The target is small ribosomal subunit protein uS11 from Cereibacter sphaeroides.

Target sequence: MARDKTRMKRKERKNIAAGVAHVNSSFNNTKILISDVQGNAISWSSAGTMGFKGSRKSTPYAAQMAAEDAAKKAQDHGMKTIEVEVQGPGSGRESALRALAAAGLNITSIRDVTPMAHNGCRPPKRRRV

Starting minibinder sequence: EEYYSPDGDYKLSPAFIEGKNKKGEEVPFLILIFYDKKGKNHLRLYVNGNTEPLKDFTFPTPKKITKKELEKEFEKMFKKVKKEIKKEIKKVLQ

Co-folded model of the target and the binder:
């Protein structure tokens, strides 16, 4: 369905122009979450959800496909601008970042964040430019 | 209103989990923990790329003055919710 409306049909629909992209790139997989600034998931994809398996999940191509999918879905919700938080040493992080930009999302900042411990939540840390 | 910054200081800690259903197919789950405008913590469980949560657990923010104490209280609350998360995951994988 083509979406060209500036307003959602019911006013309660989300129009989310800005958000945060979380790029988690491990040696085995690249996972993308795009959220709003409140932390609600807008779209998420991974090499696995794109159908890649085994060693193919760790490739730059798989990361590109996952990032493109997540970005397209976020754009369907009106997203224009993202901040990116990158985590992990995997080879797909550059490809994922490039794919997010190529999809047309305006990247305002990129942060390499401390890996999350098993806790899953941390106090805010100092921002970096 | 200090827990949200216009500059995006709020931290989101996604956890990606994969399970296998009865057909042996991988089923992706996403767990998000975030802090809402009212100071409540949310733990949301998502499945299969859906953006509506399968479950949304909420709990109040602990009042702590040290990083260590805050982490410990979050671990307690997460442990309580972890059992419910496992139940919801098992339902999906059946």
């Amino acid at each position: 369905m083509a979406r060209d409306k500036t307003r959602m049909k019911r006013k309660e629909r989300k129009n989310i122009a800005a958000g945060v992209a979380h790029v988690n790139s491990s040696f085995n997989n690249t996972k993308i979450l795009i959220s709003d600034v409140q932390g609600n998931a807008i779209s998420w994809s991974s090499a696995g959800t794109m159908g890649f398996k085994g060693s193919r999940k760790s490739t730059p191509y798989a990361a590109q496909m996952a990032a493109e999918d997540a970005a397209k879905k976020a754009q369907d919700h009106g997203m224009k601008t993202i901040e990116v938080e990158v985590q992990g040493p995997g080879s797909g992080r550059e490809s994922a970042l490039r794919a997010l930009a190529a999809a047309g999302l305006n990247i305002t900042s990129i942060r390499d964040v401390t890996p999350m411990a098993h806790n899953g939540c941390r106090p805010p840390k100092r921002r970096r430019v | 209103e200090e827990y949200y910054s216009p500059d995006g200081d709020y931290k989101l800690s996604p956890a990606f989990i994969e399970g296998k259903n009865k057909k042996g197919e991988e089923v992706p789950f996403l767990i998000l923990i975030f802090y809402d405008k009212k100071g409540k913590n949310h733990l949301r469980l998502y499945v299969n790329g859906n953006t509506e949560p399968l479950k949304d657990f909420t709990f109040p923010t602990p009042k702590k003055i040290t990083k260590k104490e805050l982490e410990k209280e979050f671990e307690k609350m997460f442990k309580k919710v972890k059992k419910e998360i496992k139940k919801e995951i098992k339902k999906v994988l059946q």

Every structure here is computed, and every outcome comes from comparing predicted interfaces, so nothing is measured.

Is R44T predicted to strengthen the binder's hold on the target?

Prediction: No, binding stays about the same. The swap trades a long, positive arginine in the binder's third strand for a short, neutral threonine. Neither version finds a reliable position on the target, so there are no contacts to compare. The starting design remains the parent, the design on which new variants are built.

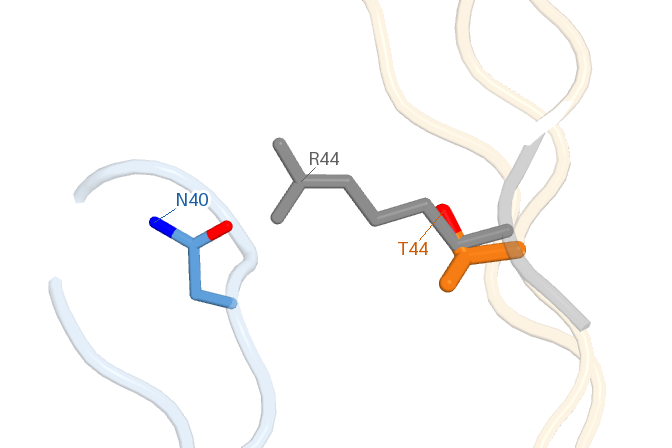
R44T is shown near target Asn40, with the old side chain in gray, the new one in orange and the target in blue. Dashes in these pictures mark polar contacts in a single prediction; the discussion ignores those that don't recur across predictions.

Are L12N and T51M together expected to enhance affinity or reduce it?

Prediction: Neither. Asn12, in the binder's first strand, rests against target Pro115, while the binder's loop residue Met51 lies along target Ala41, Ile42 and Ser43. Methionine offers that partly nonpolar stretch more surface than threonine, yet these contacts bring no advantage over the uncertainly placed parent. Neither swap is kept.

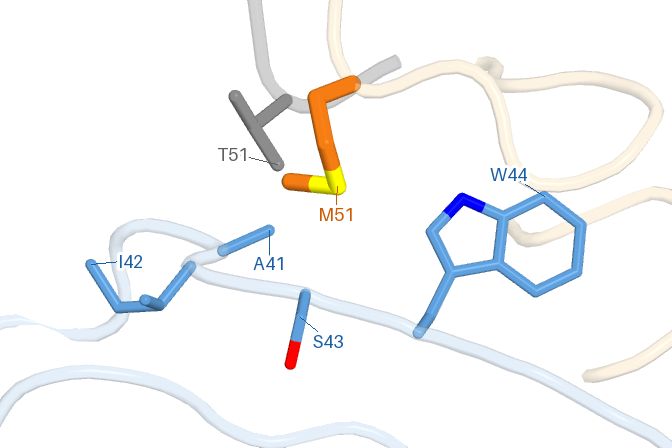
T51M is shown with target Ala41, Ile42, Ser43 and Trp44.

Is the computed effect of G8R, F29V, V47I and N50W on affinity positive, negative or null?

Prediction: Slightly negative. The binder's loops gain bulky side chains at 8 and 50, its second strand loses an aromatic ring, and its third gains a little bulk. Docking is uncertain before and after, so contacts cannot explain the small decline. The parent stays.

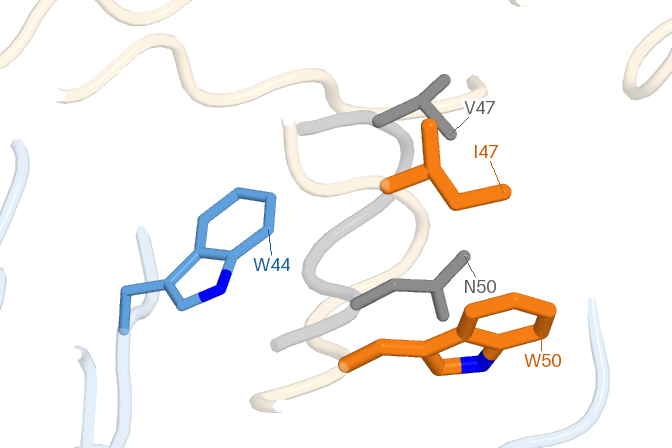
N50W and V47I are shown with target Trp44.

Would replacing the parent with the D7N, S13V, F34I and G49Q variant improve predicted binding?

Prediction: No, it is a setback. The binder loses a loop charge at 7 and a flexible loop glycine at 49, and takes branched, nonpolar residues at strand positions 13 and 34. It still has no dependable placement, and no single swap can be blamed.

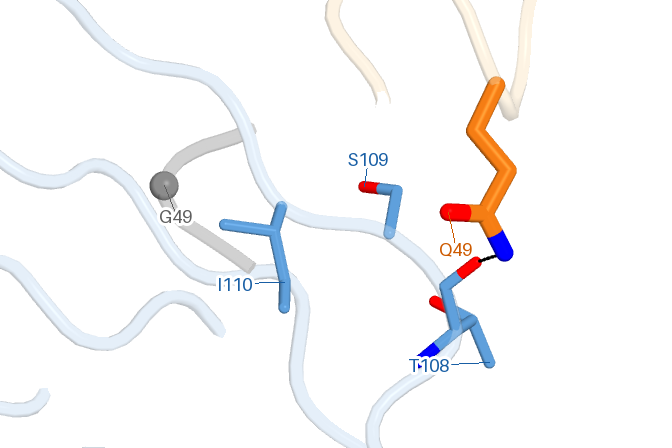
G49Q is shown near target Thr108, Ser109 and Ile110, with the old binder superimposed on the new pose.

What would you expect P14L, F16D, R44L and L70N to do to binding strength, if anything?

Prediction: Probably weaken it. Leucines enter the binder's first and third strands, while hydrophobic residues at strand position 16 and helix position 70 become polar. Losing that nonpolar surface could hurt either the fold or the interface, but neither complex is defined well enough to tell. The starting design is still the parent.

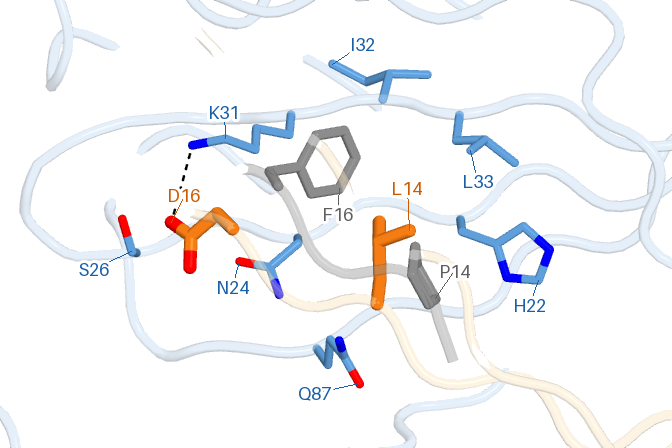
P14L and F16D are shown with target His22, Asn24, Ser26, Lys31, Ile32, Leu33 and Gln87.

Do G49Q and N50S strengthen the modelled binding?

Prediction: Yes, they strengthen it. This binder loop, previously without a clear place on the target, now has one. Gln49 hydrogen-bonds to the backbone of target Trp44 and leans on target Thr49, while binder Ser50 uses its own backbone to bond to Trp44. Glutamine supplies reach and an amide group that glycine lacks. However, G49Q also appears in an earlier losing variant, so its company seems to matter. The pair is carried forward as the new parent.

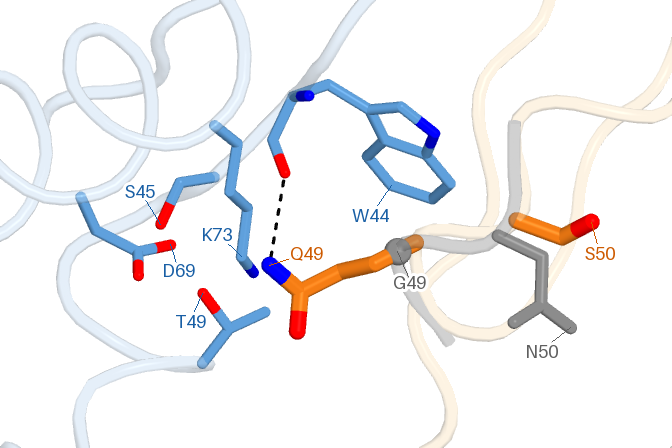
G49Q and N50S are shown with target Trp44, Ser45, Thr49, Asp69 and Lys73.

Is the combination of A15L, G19L, K20T and K86E expected to be affinity-enhancing or affinity-reducing?

Prediction: Expected to be strongly enhancing. None of these binder positions, three in the first strand and one in the helix, holds a consistent target contact before or after. Instead the binder repositions, and its Arg44 gains hydrogen bonds to the backbone of target Gln38 and Gly39. The benefit may be indirect, perhaps through a firmer strand, though the swaps cannot be credited separately. All four enter the parent.

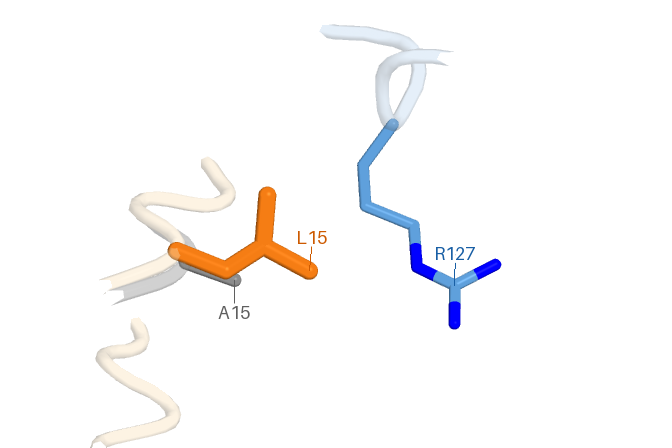
A15L is shown with target Arg127.

Do P14Q, E18S, Q49N and K67F have a positive, negative or null effect on predicted affinity?

Prediction: Strongly negative. In the parent, binder Pro14 sits against target His22 and Leu33. Binder Glu18 hydrogen-bonds to target Asn29 and Ser46 and forms a salt bridge with Lys57. Binder Gln49 bonds to target Trp44 and Ser45, whereas binder Lys67 only grazes target Met116. The variant loses any reliable placement. Shorter side chains at 18 and 49 may fail to reach their partners, and serine cannot replace the charge. These swaps are dropped.

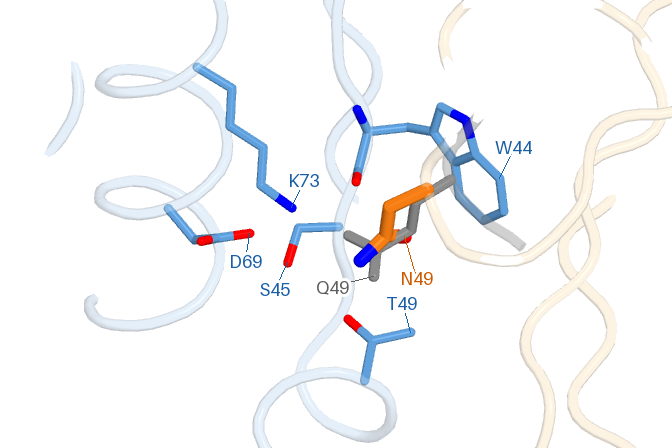
Q49N is shown with target Trp44, Ser45, Thr49, Asp69 and Lys73.

Would trading the parent for the L30F variant improve the expected binding?

Prediction: No, it is a large setback. Leu30, in the binder's second strand, nestles against target Leu33 and Trp44. With phenylalanine there, the complex no longer has a well-defined arrangement. Both residues are hydrophobic, so this lone swap suggests that shape matters: a larger, rigid ring probably cannot fit the space that leucine fills.

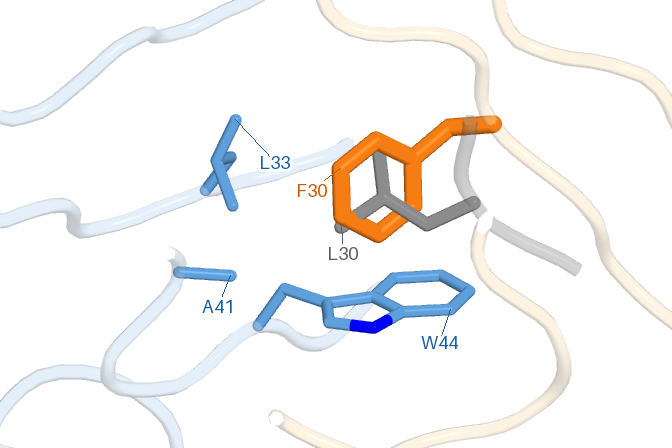
L30F is shown with target Leu33, Ala41 and Trp44.

What, if anything, should we expect I33F to do to the strength of binding?

Prediction: Probably strengthen it. Ile33, also in the binder's second strand, has no lasting contact with the target, but Phe33 reaches target His118 and Cys121. The ring seems to bridge a gap to this target loop, outweighing the lost contact between binder Leu30 and target Leu33. The same amino acid thus fares very differently three positions apart. I33F joins the parent.

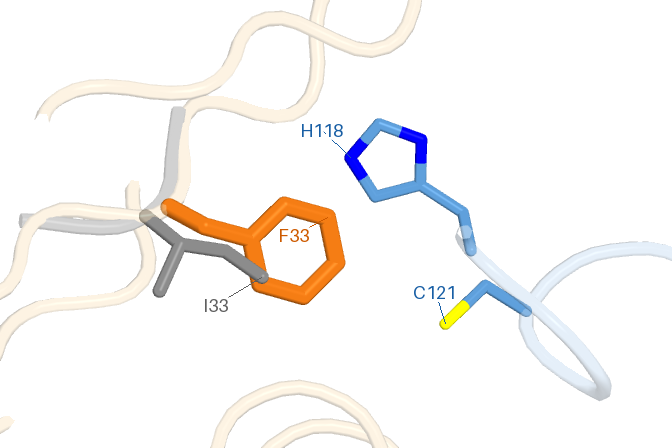
I33F is shown with target His118 and Cys121.

Are F16L, P28L, L30F and F34N predicted to strengthen binding?

Prediction: No, binding gets much weaker. In the parent, binder Phe16 covers target Lys31, Ile32, Leu33 and Trp44, and binder Pro28 and Leu30 also meet that tryptophan. Binder Phe34 lies over target Gln38 and Gly39. With all this packing altered, the variant cannot be placed reliably and is discarded. Since L30F is damaging alone, we learn little about the other three swaps individually.

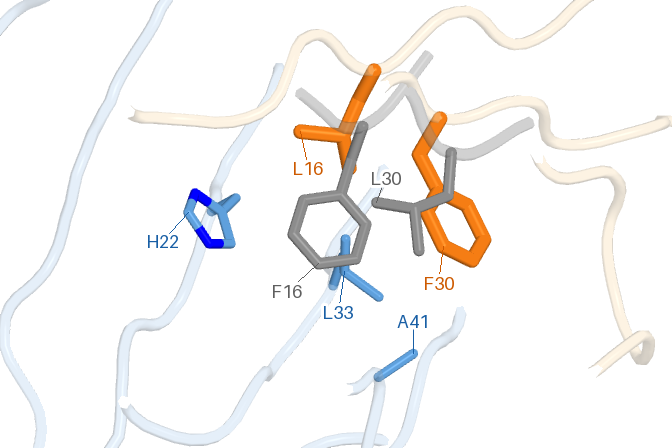
F16L and L30F are shown with target His22, Leu33 and Ala41, with the old binder overlaid on the new pose.

Should L15F with R44H be expected to raise affinity or lower it?

Prediction: Expected to lower it greatly. Binder Leu15 touches target His118 in the current parent, and phenylalanine keeps that contact while adding target Pro123. Binder Arg44 hydrogen-bonds to target Asn40 and the backbone of Gln38 and Gly39, whereas histidine holds no stable contact. The binder also shifts. Losing arginine's reach and hydrogen-bond donors is a plausible cause, though not an isolated one. The neutral R44T result comes from a design with no established bonds to lose. The parent stands.

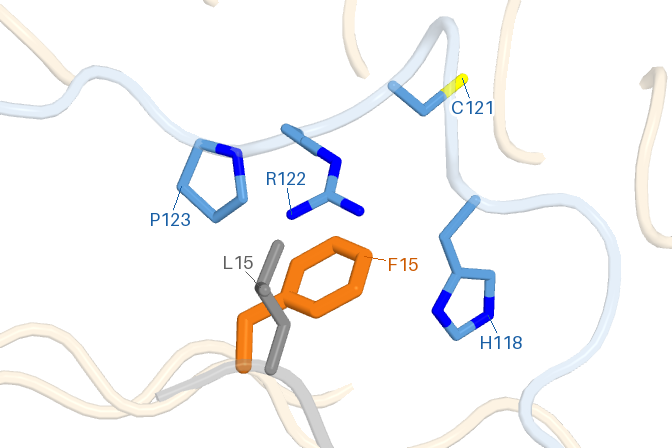
L15F is shown with target His118, Cys121, Arg122 and Pro123.

Is the effect of P14W on modelled affinity positive, negative or null?

Prediction: Essentially null. Tryptophan retains proline's contacts with target His22 and Leu33 and extends to Asn24 and Lys31. Elsewhere, binder Phe16 gains a backbone hydrogen bond to target Lys31, and binder Asp7 pairs with target Arg111. But Asp7 also approaches the like-charged target Glu85, which loses its salt bridge to binder Lys11. Gains and losses appear to cancel, and the parent keeps proline.

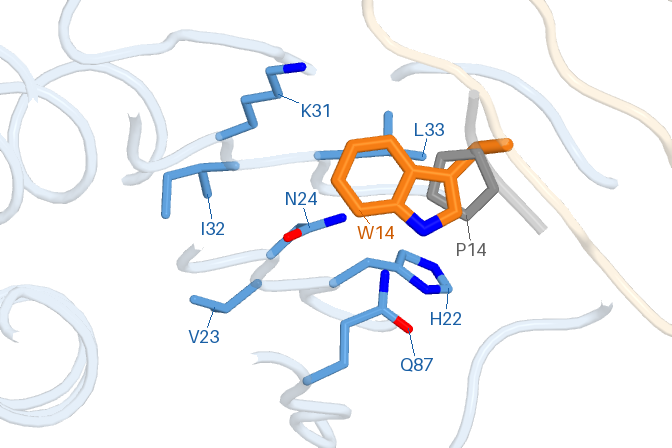
P14W is shown with target His22, Val23, Asn24, Lys31, Ile32, Leu33 and Gln87.

Would the S13H variant improve on the parent's predicted binding?

Prediction: No, it is a lateral change. Binder Ser13 hydrogen-bonds to target His118, while histidine instead lies against both His118 and Met116. Binder Glu18 gains a bond to target Asn29, but binder Lys11 and Leu12 lose contact with target Met116 and His22, respectively. This looks like an even exchange, and serine stays.

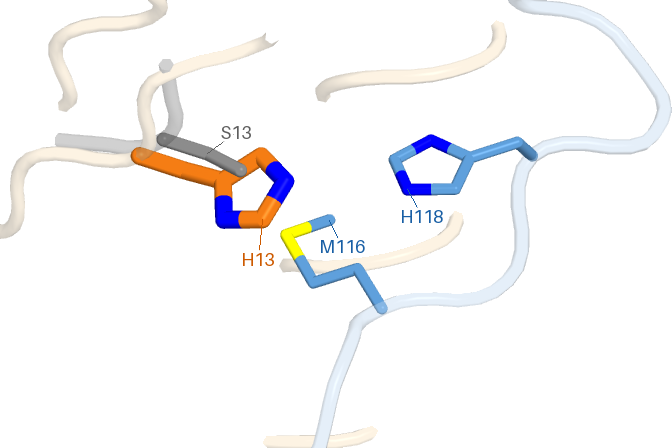
S13H is shown with target Met116 and His118.

How would you expect S5Y to change binding strength, if at all?

Prediction: Probably weaken it a great deal. Neither serine nor tyrosine at this binder loop position keeps in touch with the target. Yet the binder moves, separating its Pro6, Tyr10 and Lys11 from their target partners Glu83, Val37 and Glu85 enough to lose the packing and the salt bridge. New contacts, including a bond from binder Ser13 to target Gln87, do not compensate. The bulky ring may reshape the loop, but the contacts show no direct cause. The swap is not kept.

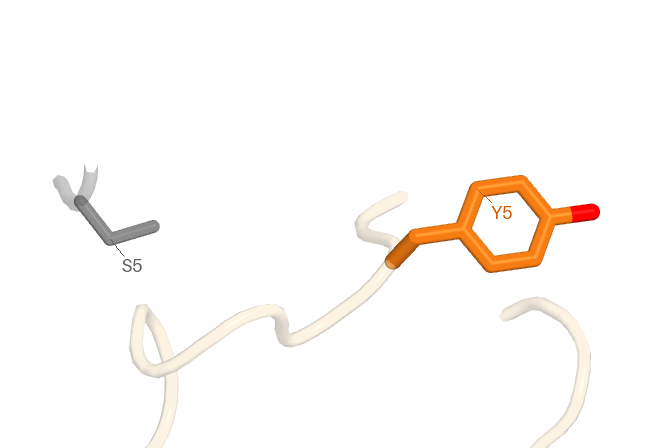
S5Y is shown with the old binder superimposed on the new pose and no target residue near enough to draw.

Do S13M, L15P, F34Y and T51D make the computed binding stronger?

Prediction: No, it gets far weaker. Binder Met13 gives up serine's bond to target His118 and merely brushes Pro115. Binder position 15 moves from target His118 to Asn24, and binder Tyr34 retains target Gln38 but not Gly39. Binder Asp51 exchanges packing against target Ala41 and Ile42 for a salt bridge with Lys14. Proline lacks a backbone hydrogen-bond donor and may distort the first strand, one possible reason the whole binder shifts. The parent is unchanged.

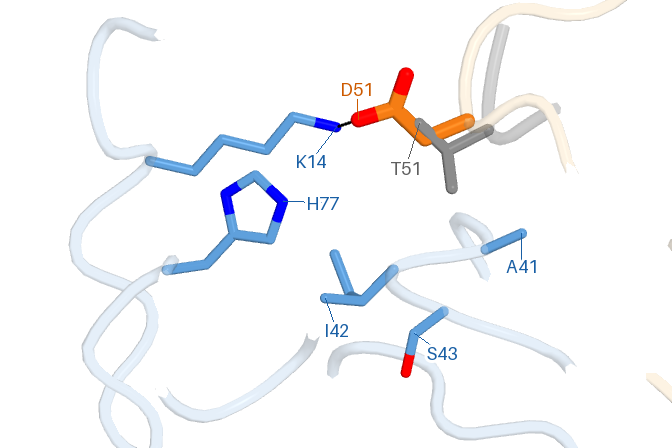
T51D is shown with target Lys14, Ala41, Ile42, Ser43 and His77.

Are S5R, Y10M, Q49E and T51L expected to enhance or reduce affinity?

Prediction: Expected to reduce it sharply. Binder position 5 still has no regular partner, and position 10 leaves target Val37 for Met116 as the binder shifts. Binder Leu51 keeps target Ala41 and Ile42 and adds His77. Binder Glu49 gains a salt bridge with target Lys73, but sits near the negative Asp69 and loses the bond to the Trp44 backbone. Unlike glutamine, glutamate has no side-chain donor, which may contribute to the loss. None of these swaps is retained.

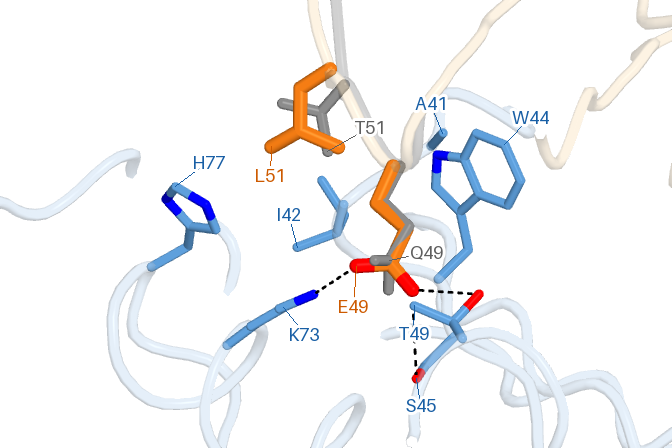
Q49E and T51L are shown with target Ala41, Ile42, Trp44, Ser45, Thr49, Lys73 and His77.

Is the predicted effect of S13P with F74L on affinity positive, negative or null?

Prediction: Negative, by a wide margin. Binder Pro13 loses the hydrogen bond to target His118 and only skims Gln87. In the binder's helix, Phe74 presses against target Met116, a contact the smaller leucine does not maintain. Both swaps remove a hold on the same target loop, which may explain why the binder moves, though their shares cannot be separated. The parent stays.

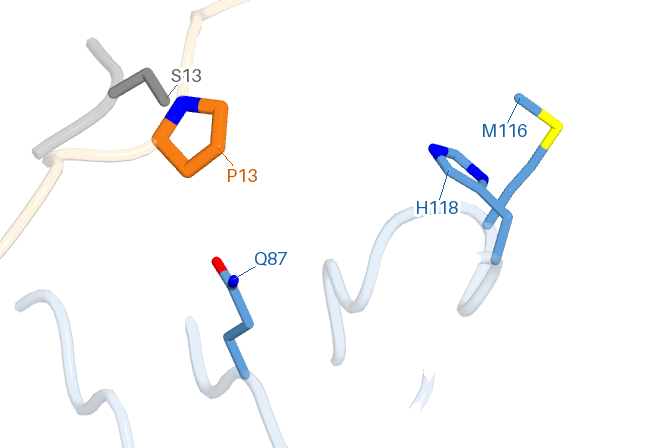
S13P is shown with target Gln87, Met116 and His118.

The best design overall carries A15L, G19L, K20T, I33F, G49Q, N50S and K86E. It has a confidently modelled interface and is predicted to bind far better than the start.

Final sequence: EEYYSPDGDYKLSPLFIELTNKKGEEVPFLILFFYDKKGKNHLRLYVNQSTEPLKDFTFPTPKKITKKELEKEFEKMFKKVKKEIEKEIKKVLQ

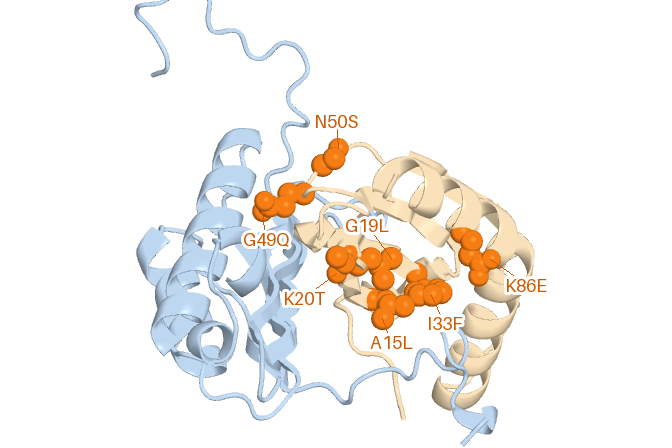
The final complex is shown with the target in pale blue, the binder in pale orange and the side chains that differ from the start as orange spheres.

What, then, does this target want from a binder? The predictions favor fitted hydrophobic packing over target Leu33 and Trp44, supplied by binder Phe16, Pro28, Leu30 and Leu32, with either proline or tryptophan at 14. They also favor a hold on the target loop from Met116 to Cys121. Binder Phe33 has the clearest evidence there, and is joined by Leu15 and the helix residues Leu70, Phe74 and Phe78, with serine or histidine at 13.

Around this packing, the predictions favor long hydrogen-bond donors that reach the target's backbone: binder Arg44 for target Gln38 and Gly39, and binder Gln49, alongside Ser50, for target Trp44. The final model also matches charges, with binder Glu18 and Glu26 facing target Lys57 and binder Lys11 facing target Glu85.

The predictions most directly disfavor phenylalanine at binder position 30 and tyrosine at 5. On the weaker evidence of combined swaps, they also disfavor proline at 13 or 15, histidine at 44, a shorter or acidic residue at 49, and the loss of aromatic rings from the interface. Throughout, they suggest judging a swap by how the whole binder sits, since an added local contact can come with larger losses elsewhere.